Biochemist: The target is a ketosteroid isomerase-related protein from Chloroflexota, possibly just one domain of it: MEESVRAVLALWDAFDHLDFDAAGALLADDFVCEWPQSGERIRGRANFVAVNAHYPGRWRIRVLRVVAGGDEVVTEVEATWGEEKARAISFFRVRNGRICHLREFWPEPYPAQAWRAAWVEQG

The starting design is a 63-residue minibinder: SDELLRELMELWDGYERRMARLRRRYVASQGSDDGFTAEDYERIARSYNEQFYERAQEVLARQ

In silico complex, binder last:
């Protein structure tokens, strides 16, 4: 539990500093990220790093809440960029100190995004 | 706690199933011209998002 929470908080800290290589180092080799709103799924560390590194904006991250049990961690964070804010609720699974699954919710609905199509699969 | 985590995971599973069904409904409408529009999709998706977000925030606040 504590190891799982540390891994997840380190991921958010890496994002807060826009350090996507550090973020990638926290992921398992078989990592998968899912976004249910667009149906997009990212398979693999390299694709995840590329998507985040090519995001057309700079953000800051503040962790608001953490709930954990065993190898599962759920966080609510606030992302800000310019005058905009958004909340994310993210469900992580951690295995052997590395994050192997991320399911992420953003409150506003959105379609699959063309700028990241090369790094995602449609579900 | 383990109970709060289970509640969150159940909320997620329900939300994911509804969104998956909604996406399939929208895709099917493009092939059948049955009057289900992108605006219908967005309205329903927003409703599902709001319901999930409110419930998840309530659970997260109880820790």
């Amino acid at each position: 539990m504590e190891e799982s929470v540390r891994a997840v908080l380190a991921l958010w800290d890496a994002f807060d500093h826009l350090d996507f290589d550090a973020a990638g180092a926290l992921l398992a080799d078989d990592f998968v990220c899912e976004w249910p709103q667009s149906g997009e799924r990212i398979r693999g560390r390299a694709n995840f790093v590329a998507v985040n590194a090519h995001y057309p904006g700079r953000w800051r991250i503040r962790v608001l809440r953490v709930v954990a049990g065993g190898d599962e961690v759920v966080t609510e964070v606030e992302a800000t960029w310019g005058e905009e804010k958004a909340r994310a609720i993210s469900f992580f699974r951690v295995r052997n100190g590395r994050i192997c699954h991320l399911r992420e919710f953003w409150p506003e609905p959105y379609p699959a995004q063309a700028w990241r199509a090369a790094w995602v699969e449609q579900g | 706690s383990d109970e709060l985590l289970r509640e969150l995971m159940e909320l997620w599973d329900g939300y994911e199933r509804r969104m998956a069904r909604l996406r399939r409904r929208y895709v099917a409408s493009q092939g059948s011209d049955d009057g289900f529009t992108a605006e219908d999709y967005e309205r329903i998706a927003r409703s599902y998002n709001e319901q999930f977000y409110e419930r998840a925030q309530e659970v997260l606040a109880r820790q």

Where does it sit?

Structural biologist: Its two helices lie across the target's strands, over a hydrophobic patch of V67, V74, I89, F91 and F105. Charged target residues such as R65, E72, E76, R87 and R103 border the patch, with loops at P36 to S38 and P107 to P109. All the structures and binding effects here are computed, not measured.

Biochemist: With L5M, Y15F and Y53K, does the binder hold on more tightly?

Structural biologist: No, predicted binding is much weaker, with no reliable pose. Binder Y53, on helix 2, lies against target R87, I89, F105 and P107, where lysine would put a positive charge beside an arginine. But L5 and Y15 on helix 1 change too, so the cause is uncertain.

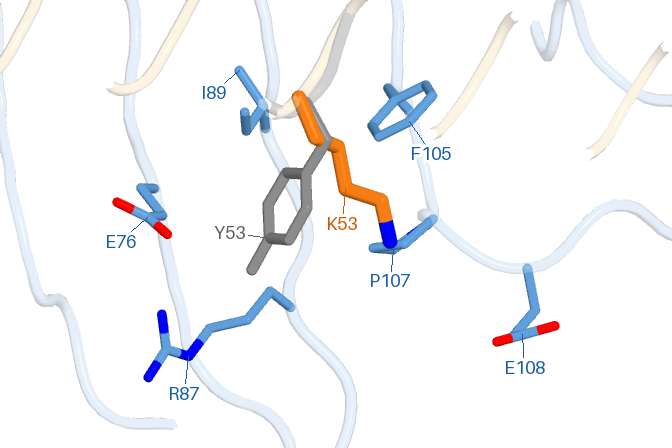
Y53K overlaid on the earlier pose near R87, I89 and F105, with the old side chain gray, the new orange and target residues blue. The close-ups each come from a single predicted structure, whose polar contacts are dashed; the text goes by what most predictions agree on, which may be fewer bonds.

Biochemist: Should I worry about D13E, R23K and F52L?

Structural biologist: Yes, binding is predicted to worsen sharply, and the binder's placement becomes uncertain. Binder D13 forms a salt bridge with target R103, R23 hydrogen-bonds to the P36 backbone, and F52 rests on F91 and F105. Each change is conservative, but alters reach or shape at a contact.

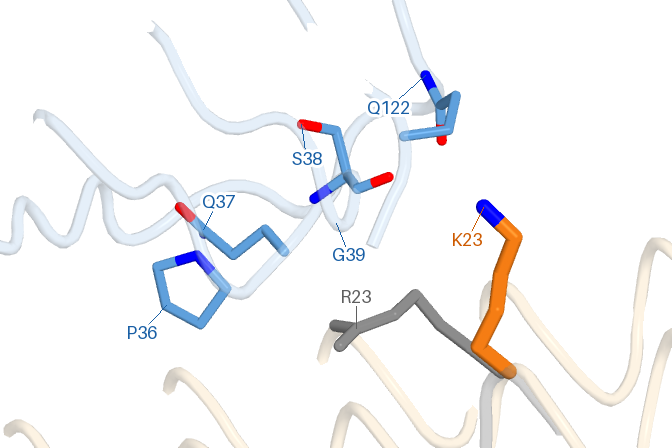
R23K overlaid on the earlier pose, near target P36, Q37 and G39.

Biochemist: How does E16V look?

Structural biologist: Unremarkable, with predicted binding about the same. Binder E16 only grazes target P36. Valine settles against it, and Y15 picks up Q37, but these additions seem to be worth little. We keep the starting design.

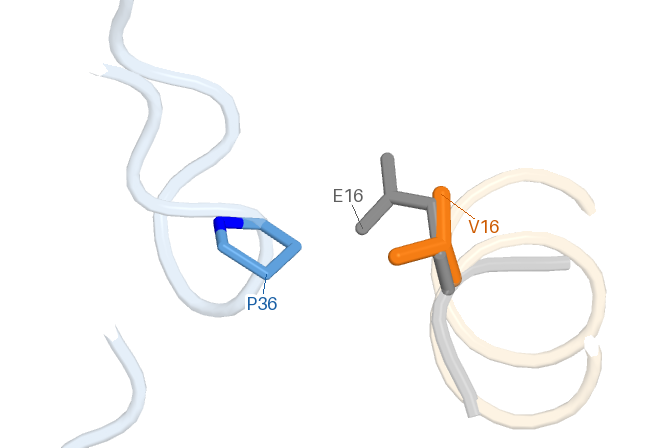
E16V beside target P36.

Biochemist: Do L5G, M9L and M19F make a better binder or a worse one?

Structural biologist: A far worse one in the prediction, with no trustworthy pose. Along helix 1, L5 touches target G69 and E72, M9 touches E72 and F91, and M19 touches Q37. Glycine removes a side chain and tends to loosen helices, making it a suspect, though it isn't tested alone.

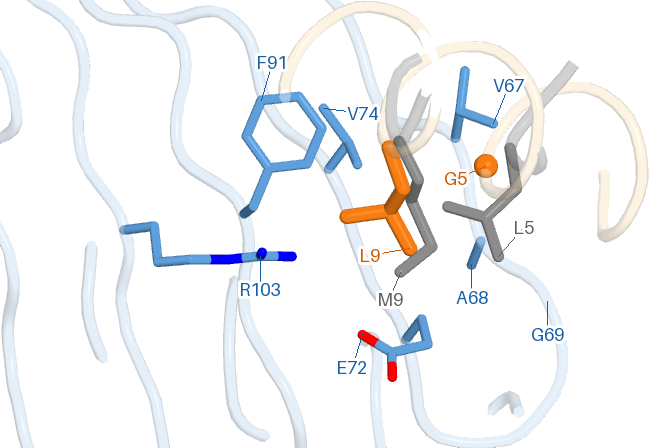
L5G and M9L overlaid on the earlier pose, near target G69, E72 and F91.

Biochemist: Does Y53M tighten binding?

Structural biologist: No, binding is predicted to be weaker. Methionine reaches the same target residues, R87, I89, F105 and P107, so lost partners don't explain it. Perhaps a flat, rigid ring covers that surface better than a flexible chain.

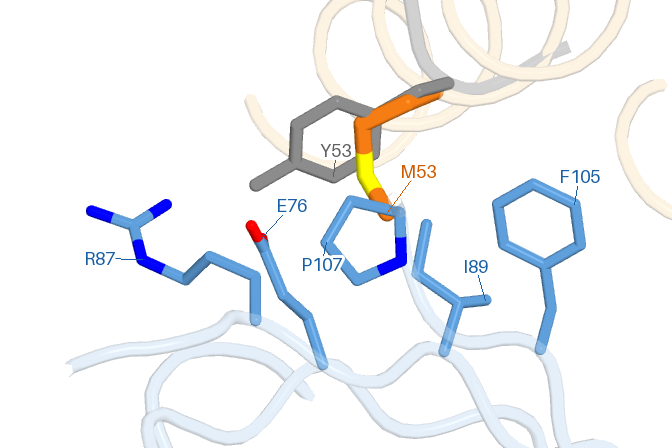
Y53M among target R87, I89, F105 and P107.

Biochemist: Could F52W damage binding?

Structural biologist: Yes, it is predicted to worsen it. Tryptophan keeps target F91 and F105 and adds I89. Helix 1 contacts change too: binder L5 gains V74, E16 forms a salt bridge with R103, and Y15 trades P36 for Q37. The larger ring may disturb how the helices sit, despite the extra contacts.

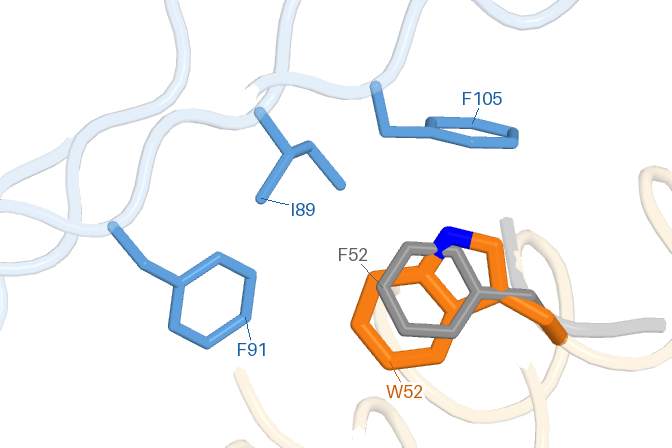
F52W against target I89, F91 and F105.

Biochemist: What is the outlook for W12N, N49T and Y53F?

Structural biologist: Very poor; predicted binding falls steeply and no dependable pose emerges. Binder W12 spans target P36, F91 and R103 through F105, an area a small, polar asparagine cannot cover. That is my main suspect, although N49 and Y53 both touch F105 as well.

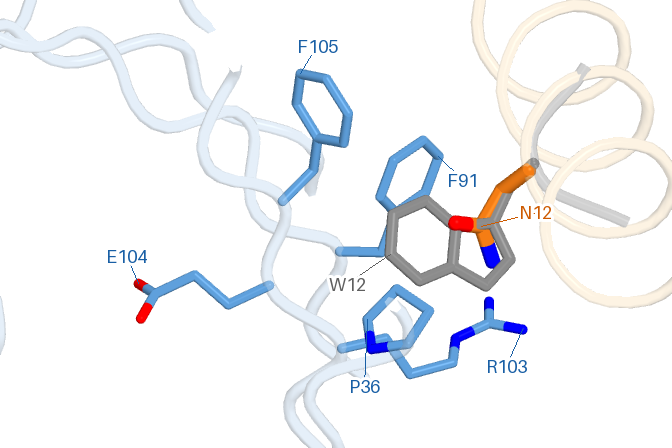
W12N overlaid on the earlier pose, near target P36, F91, R103 and F105.

Biochemist: Is the binder better or worse with M9L, Y53F and L60F?

Structural biologist: Better, by prediction, and this candidate becomes the current lead. Binder L9 keeps target E72 and F91, and F53 keeps all of tyrosine's partners without the hydroxyl. F60, near the end of helix 2, adds V67 to R65, E76 and I89. Fuller hydrophobic coverage could explain the gain, but no single change can take the credit.

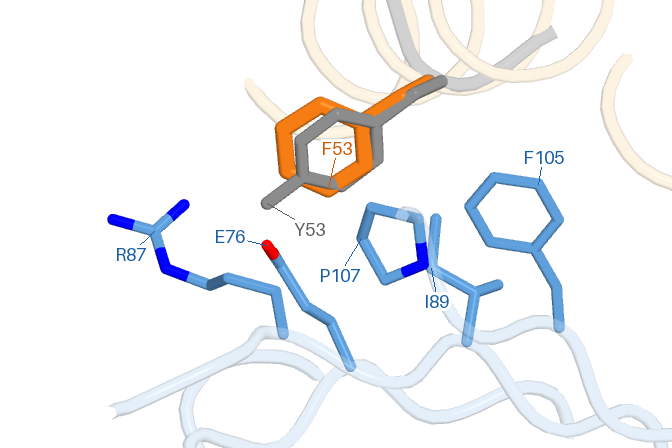
Y53F among target R87, I89, F105 and P107.

Biochemist: Do E16D, R23N and Y41H bind more tightly than the current lead?

Structural biologist: No, predicted binding is far weaker, with no clear placement. Binder E16 sits near the like-charged target E34, and aspartate keeps that charge. R23 and Y41 hydrogen-bond to the backbone of P36 and Q37, respectively, and shorter replacements may not reach that loop.

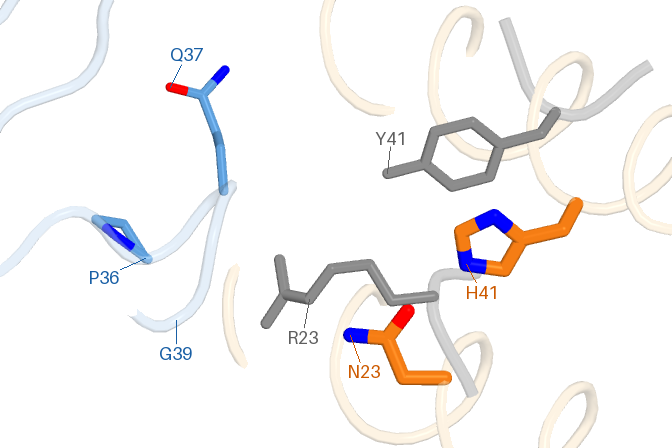
R23N and Y41H near target P36, Q37 and G39.

Biochemist: Are L5Q, F52L and F60L cause for concern?

Structural biologist: Yes, the expected loss of binding is large, and the pose is unreliable. The binder gives up one ring on target F91 and F105 and another on V67 and I89, while position 5 turns polar. Leucine at 60 still docks in the starting design, so that reversal alone seems an unlikely explanation.

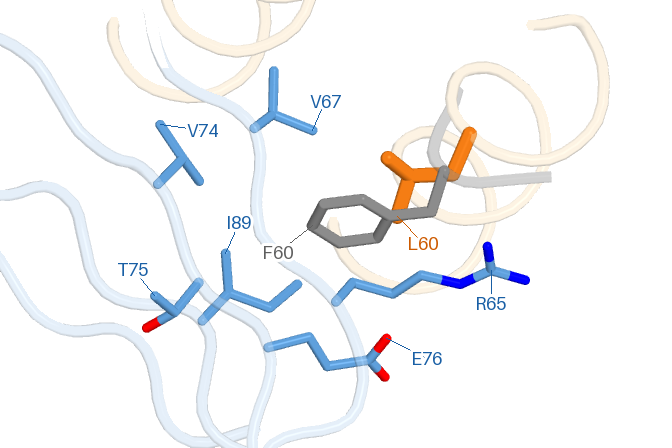
F60L overlaid on the earlier pose, near target R65, V67, E76 and I89.

Biochemist: How do D13K, Y15M and Q57N look?

Structural biologist: Very poor; modelled binding deteriorates and no convincing pose remains. Binder D13 only brushes target R103 in the current lead, but lysine there could be repelled. Y15 loses its ring against F105, and shortening Q57 may break its hydrogen bond to E76.

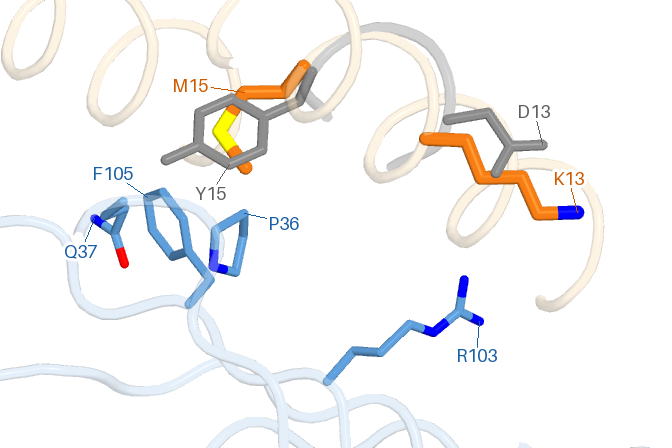
Y15M and D13K overlaid on the earlier pose, near target R103 and F105.

Biochemist: Which way do L5Y, L9F and F53Q take the binder?

Structural biologist: Toward much weaker predicted binding, without a settled pose. Two larger rings must fit beside target E72, while polar glutamine replaces the ring on I89 and F105. Crowding, lost hydrophobic contact or both could be responsible.

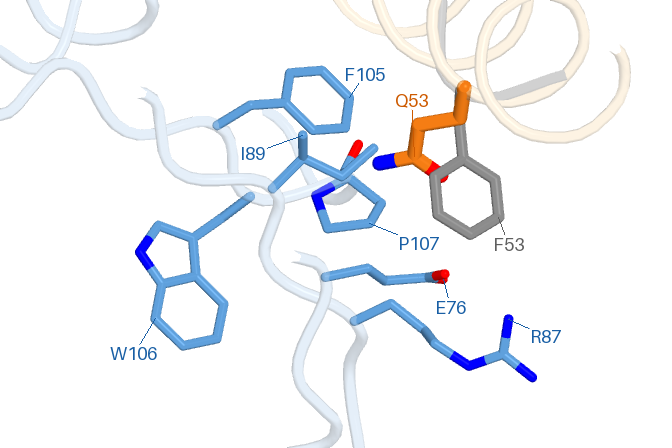
F53Q overlaid on the earlier pose, near target R87, I89 and F105.

Biochemist: Is binding tighter with L5M, L9W and D13S?

Structural biologist: No, it is predicted to be much weaker, although the binder still docks. Binder M5 leaves target G69 and spreads onto V67, A68, V73 and V74. W9 adds a hydrogen bond to E72 and touches R103, while S13 has no lasting partner. Binder S1 and F60 also gain contacts, so the contacts don't readily explain the drop.

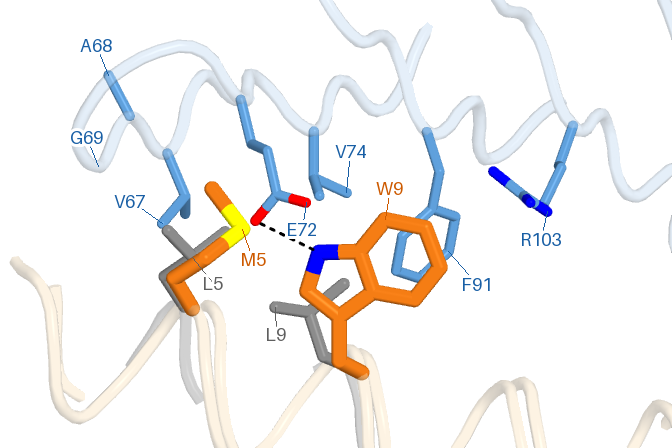
L5M and L9W near target V67, E72, V74, F91 and R103.

Biochemist: Should Q63L worry me?

Structural biologist: Yes, binding is predicted to suffer badly. Q63, the binder's last residue, hydrogen-bonds to the backbone of target V66. Leucine lies against R65 and V67 instead, but its side chain cannot hydrogen-bond. That suggests a polar anchor at this strand matters more than extra packing.

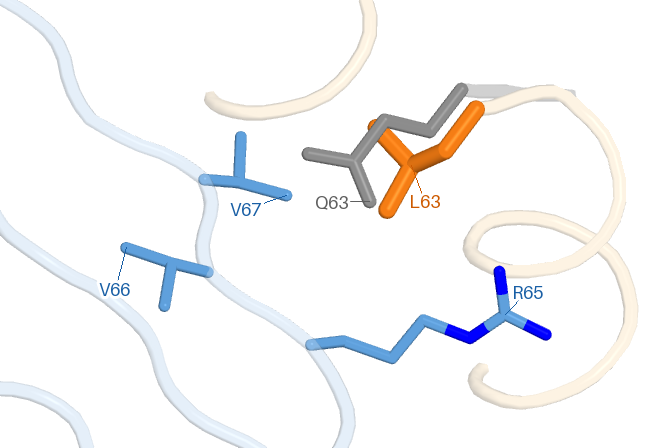
Q63L beside target R65, V66 and V67.

Biochemist: What are the prospects for R23S?

Structural biologist: Very poor; predicted binding collapses and the pose is unresolved. Binder R23 lies along target P36 and G39 and hydrogen-bonds to the P36 backbone, which serine is probably too short to do. Since this change stands alone, losing arginine may also help explain the candidates with R23K and R23N.

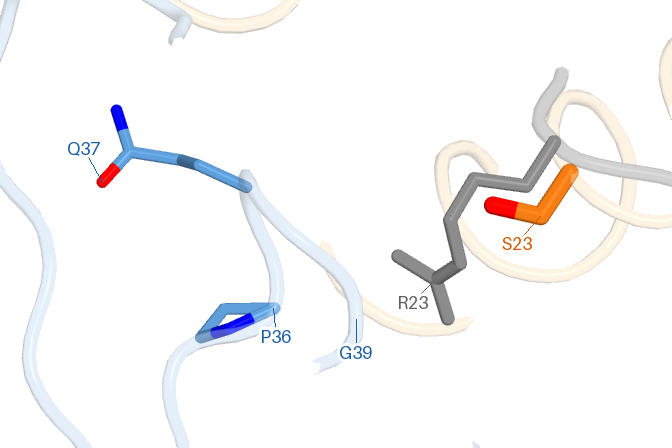
R23S near target P36, Q37 and G39.

Biochemist: Does N49D make a better or a worse binder?

Structural biologist: Neither; it stays comparable in the prediction, and we keep N49. Aspartate still touches target F105 but exchanges packing and a backbone hydrogen bond at P107 for a hydrogen bond to Q37. Binder R46 also leaves P109. The gain and losses may roughly cancel.

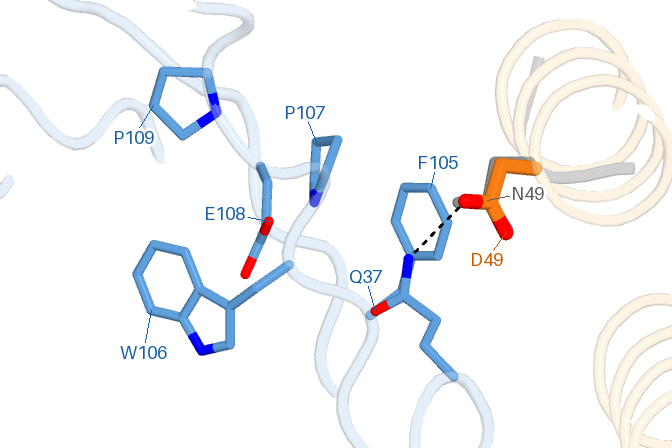
N49D near target Q37, F105 and P107.

Biochemist: Do Y15G, R46M and F52Y strengthen binding?

Structural biologist: No, it is expected to be far weaker, with no credible pose. Glycine removes a binder ring from target F105, and methionine cannot keep R46's salt bridge to E108. Tyrosine adds a hydroxyl in hydrophobic surroundings by F91. Any of these could contribute.

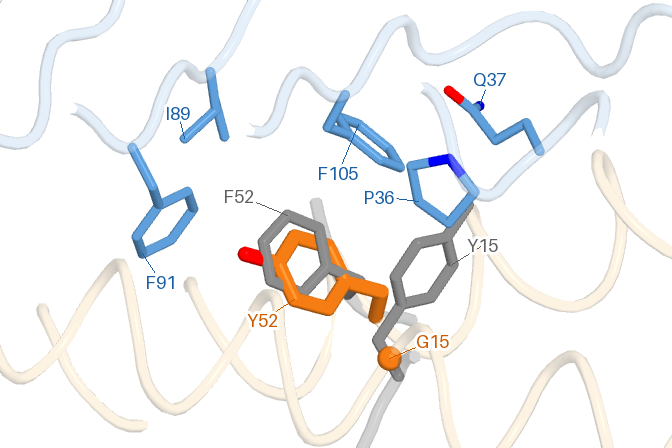
F52Y and Y15G overlaid on the earlier pose, near target P36, F91 and F105.

Biochemist: Is Y15F a risk to binding?

Structural biologist: No, it is predicted to enhance it, and the change is kept. In the current lead, binder Y15 touches only target F105, while phenylalanine also reaches P36 and Q37. Binder N49 gains a hydrogen bond to Q37 and loses its packing on P107. Without the hydroxyl, the ring may nestle closer to the loop. Its earlier poor showing probably reflects L5M or Y53K, though the background also differs.

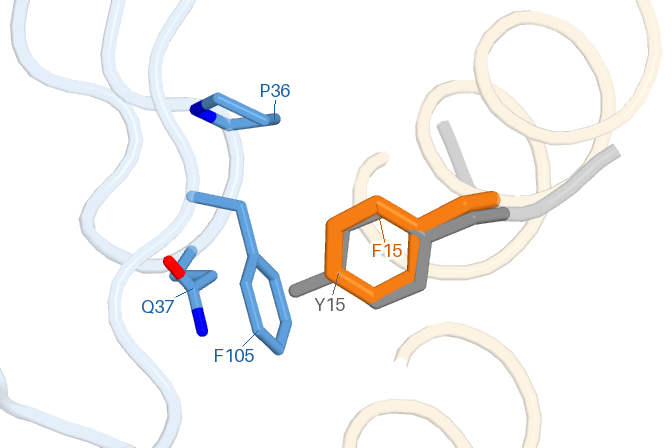
Y15F against target P36, Q37 and F105.

Biochemist: Which design is best overall?

Structural biologist: That candidate, carrying M9L, Y15F, Y53F and L60F. It has a confidently modelled interface and far better predicted binding than the start: SDELLRELLELWDGFERRMARLRRRYVASQGSDDGFTAEDYERIARSYNEQFFERAQEVFARQ

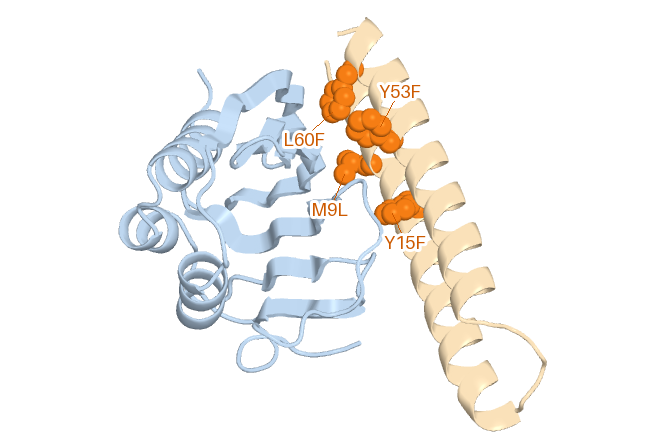
The final complex, with the target pale blue, the binder pale orange and side chains that differ from the start as orange spheres.

Biochemist: So what does this target want from a binder?

Structural biologist: The predictions favor a well-fitted aromatic core around target I89, F91 and F105. That means binder W12 with phenylalanines at 15, 52 and 53, extended toward V67 by F60 and flanked by leucines at 5, 8 and 9. The evidence is most direct at 15, 52 and 53; the rest comes from contacts or grouped changes.

At the edges, they favor long polar side chains that reach the target's backbone, above all binder R23 to P36 and Q63 to V66. D13 and Q57 also have polar partners, R103 and E76, but are never changed alone. Positions 16 and 49 tolerate valine and aspartate, respectively.

They argue against shortening R23, putting leucine at 63, enlarging F52 to tryptophan or replacing the ring at 53 with a flexible chain. Added contacts alone are a poor guide, since several candidates gain them while their predicted binding weakens.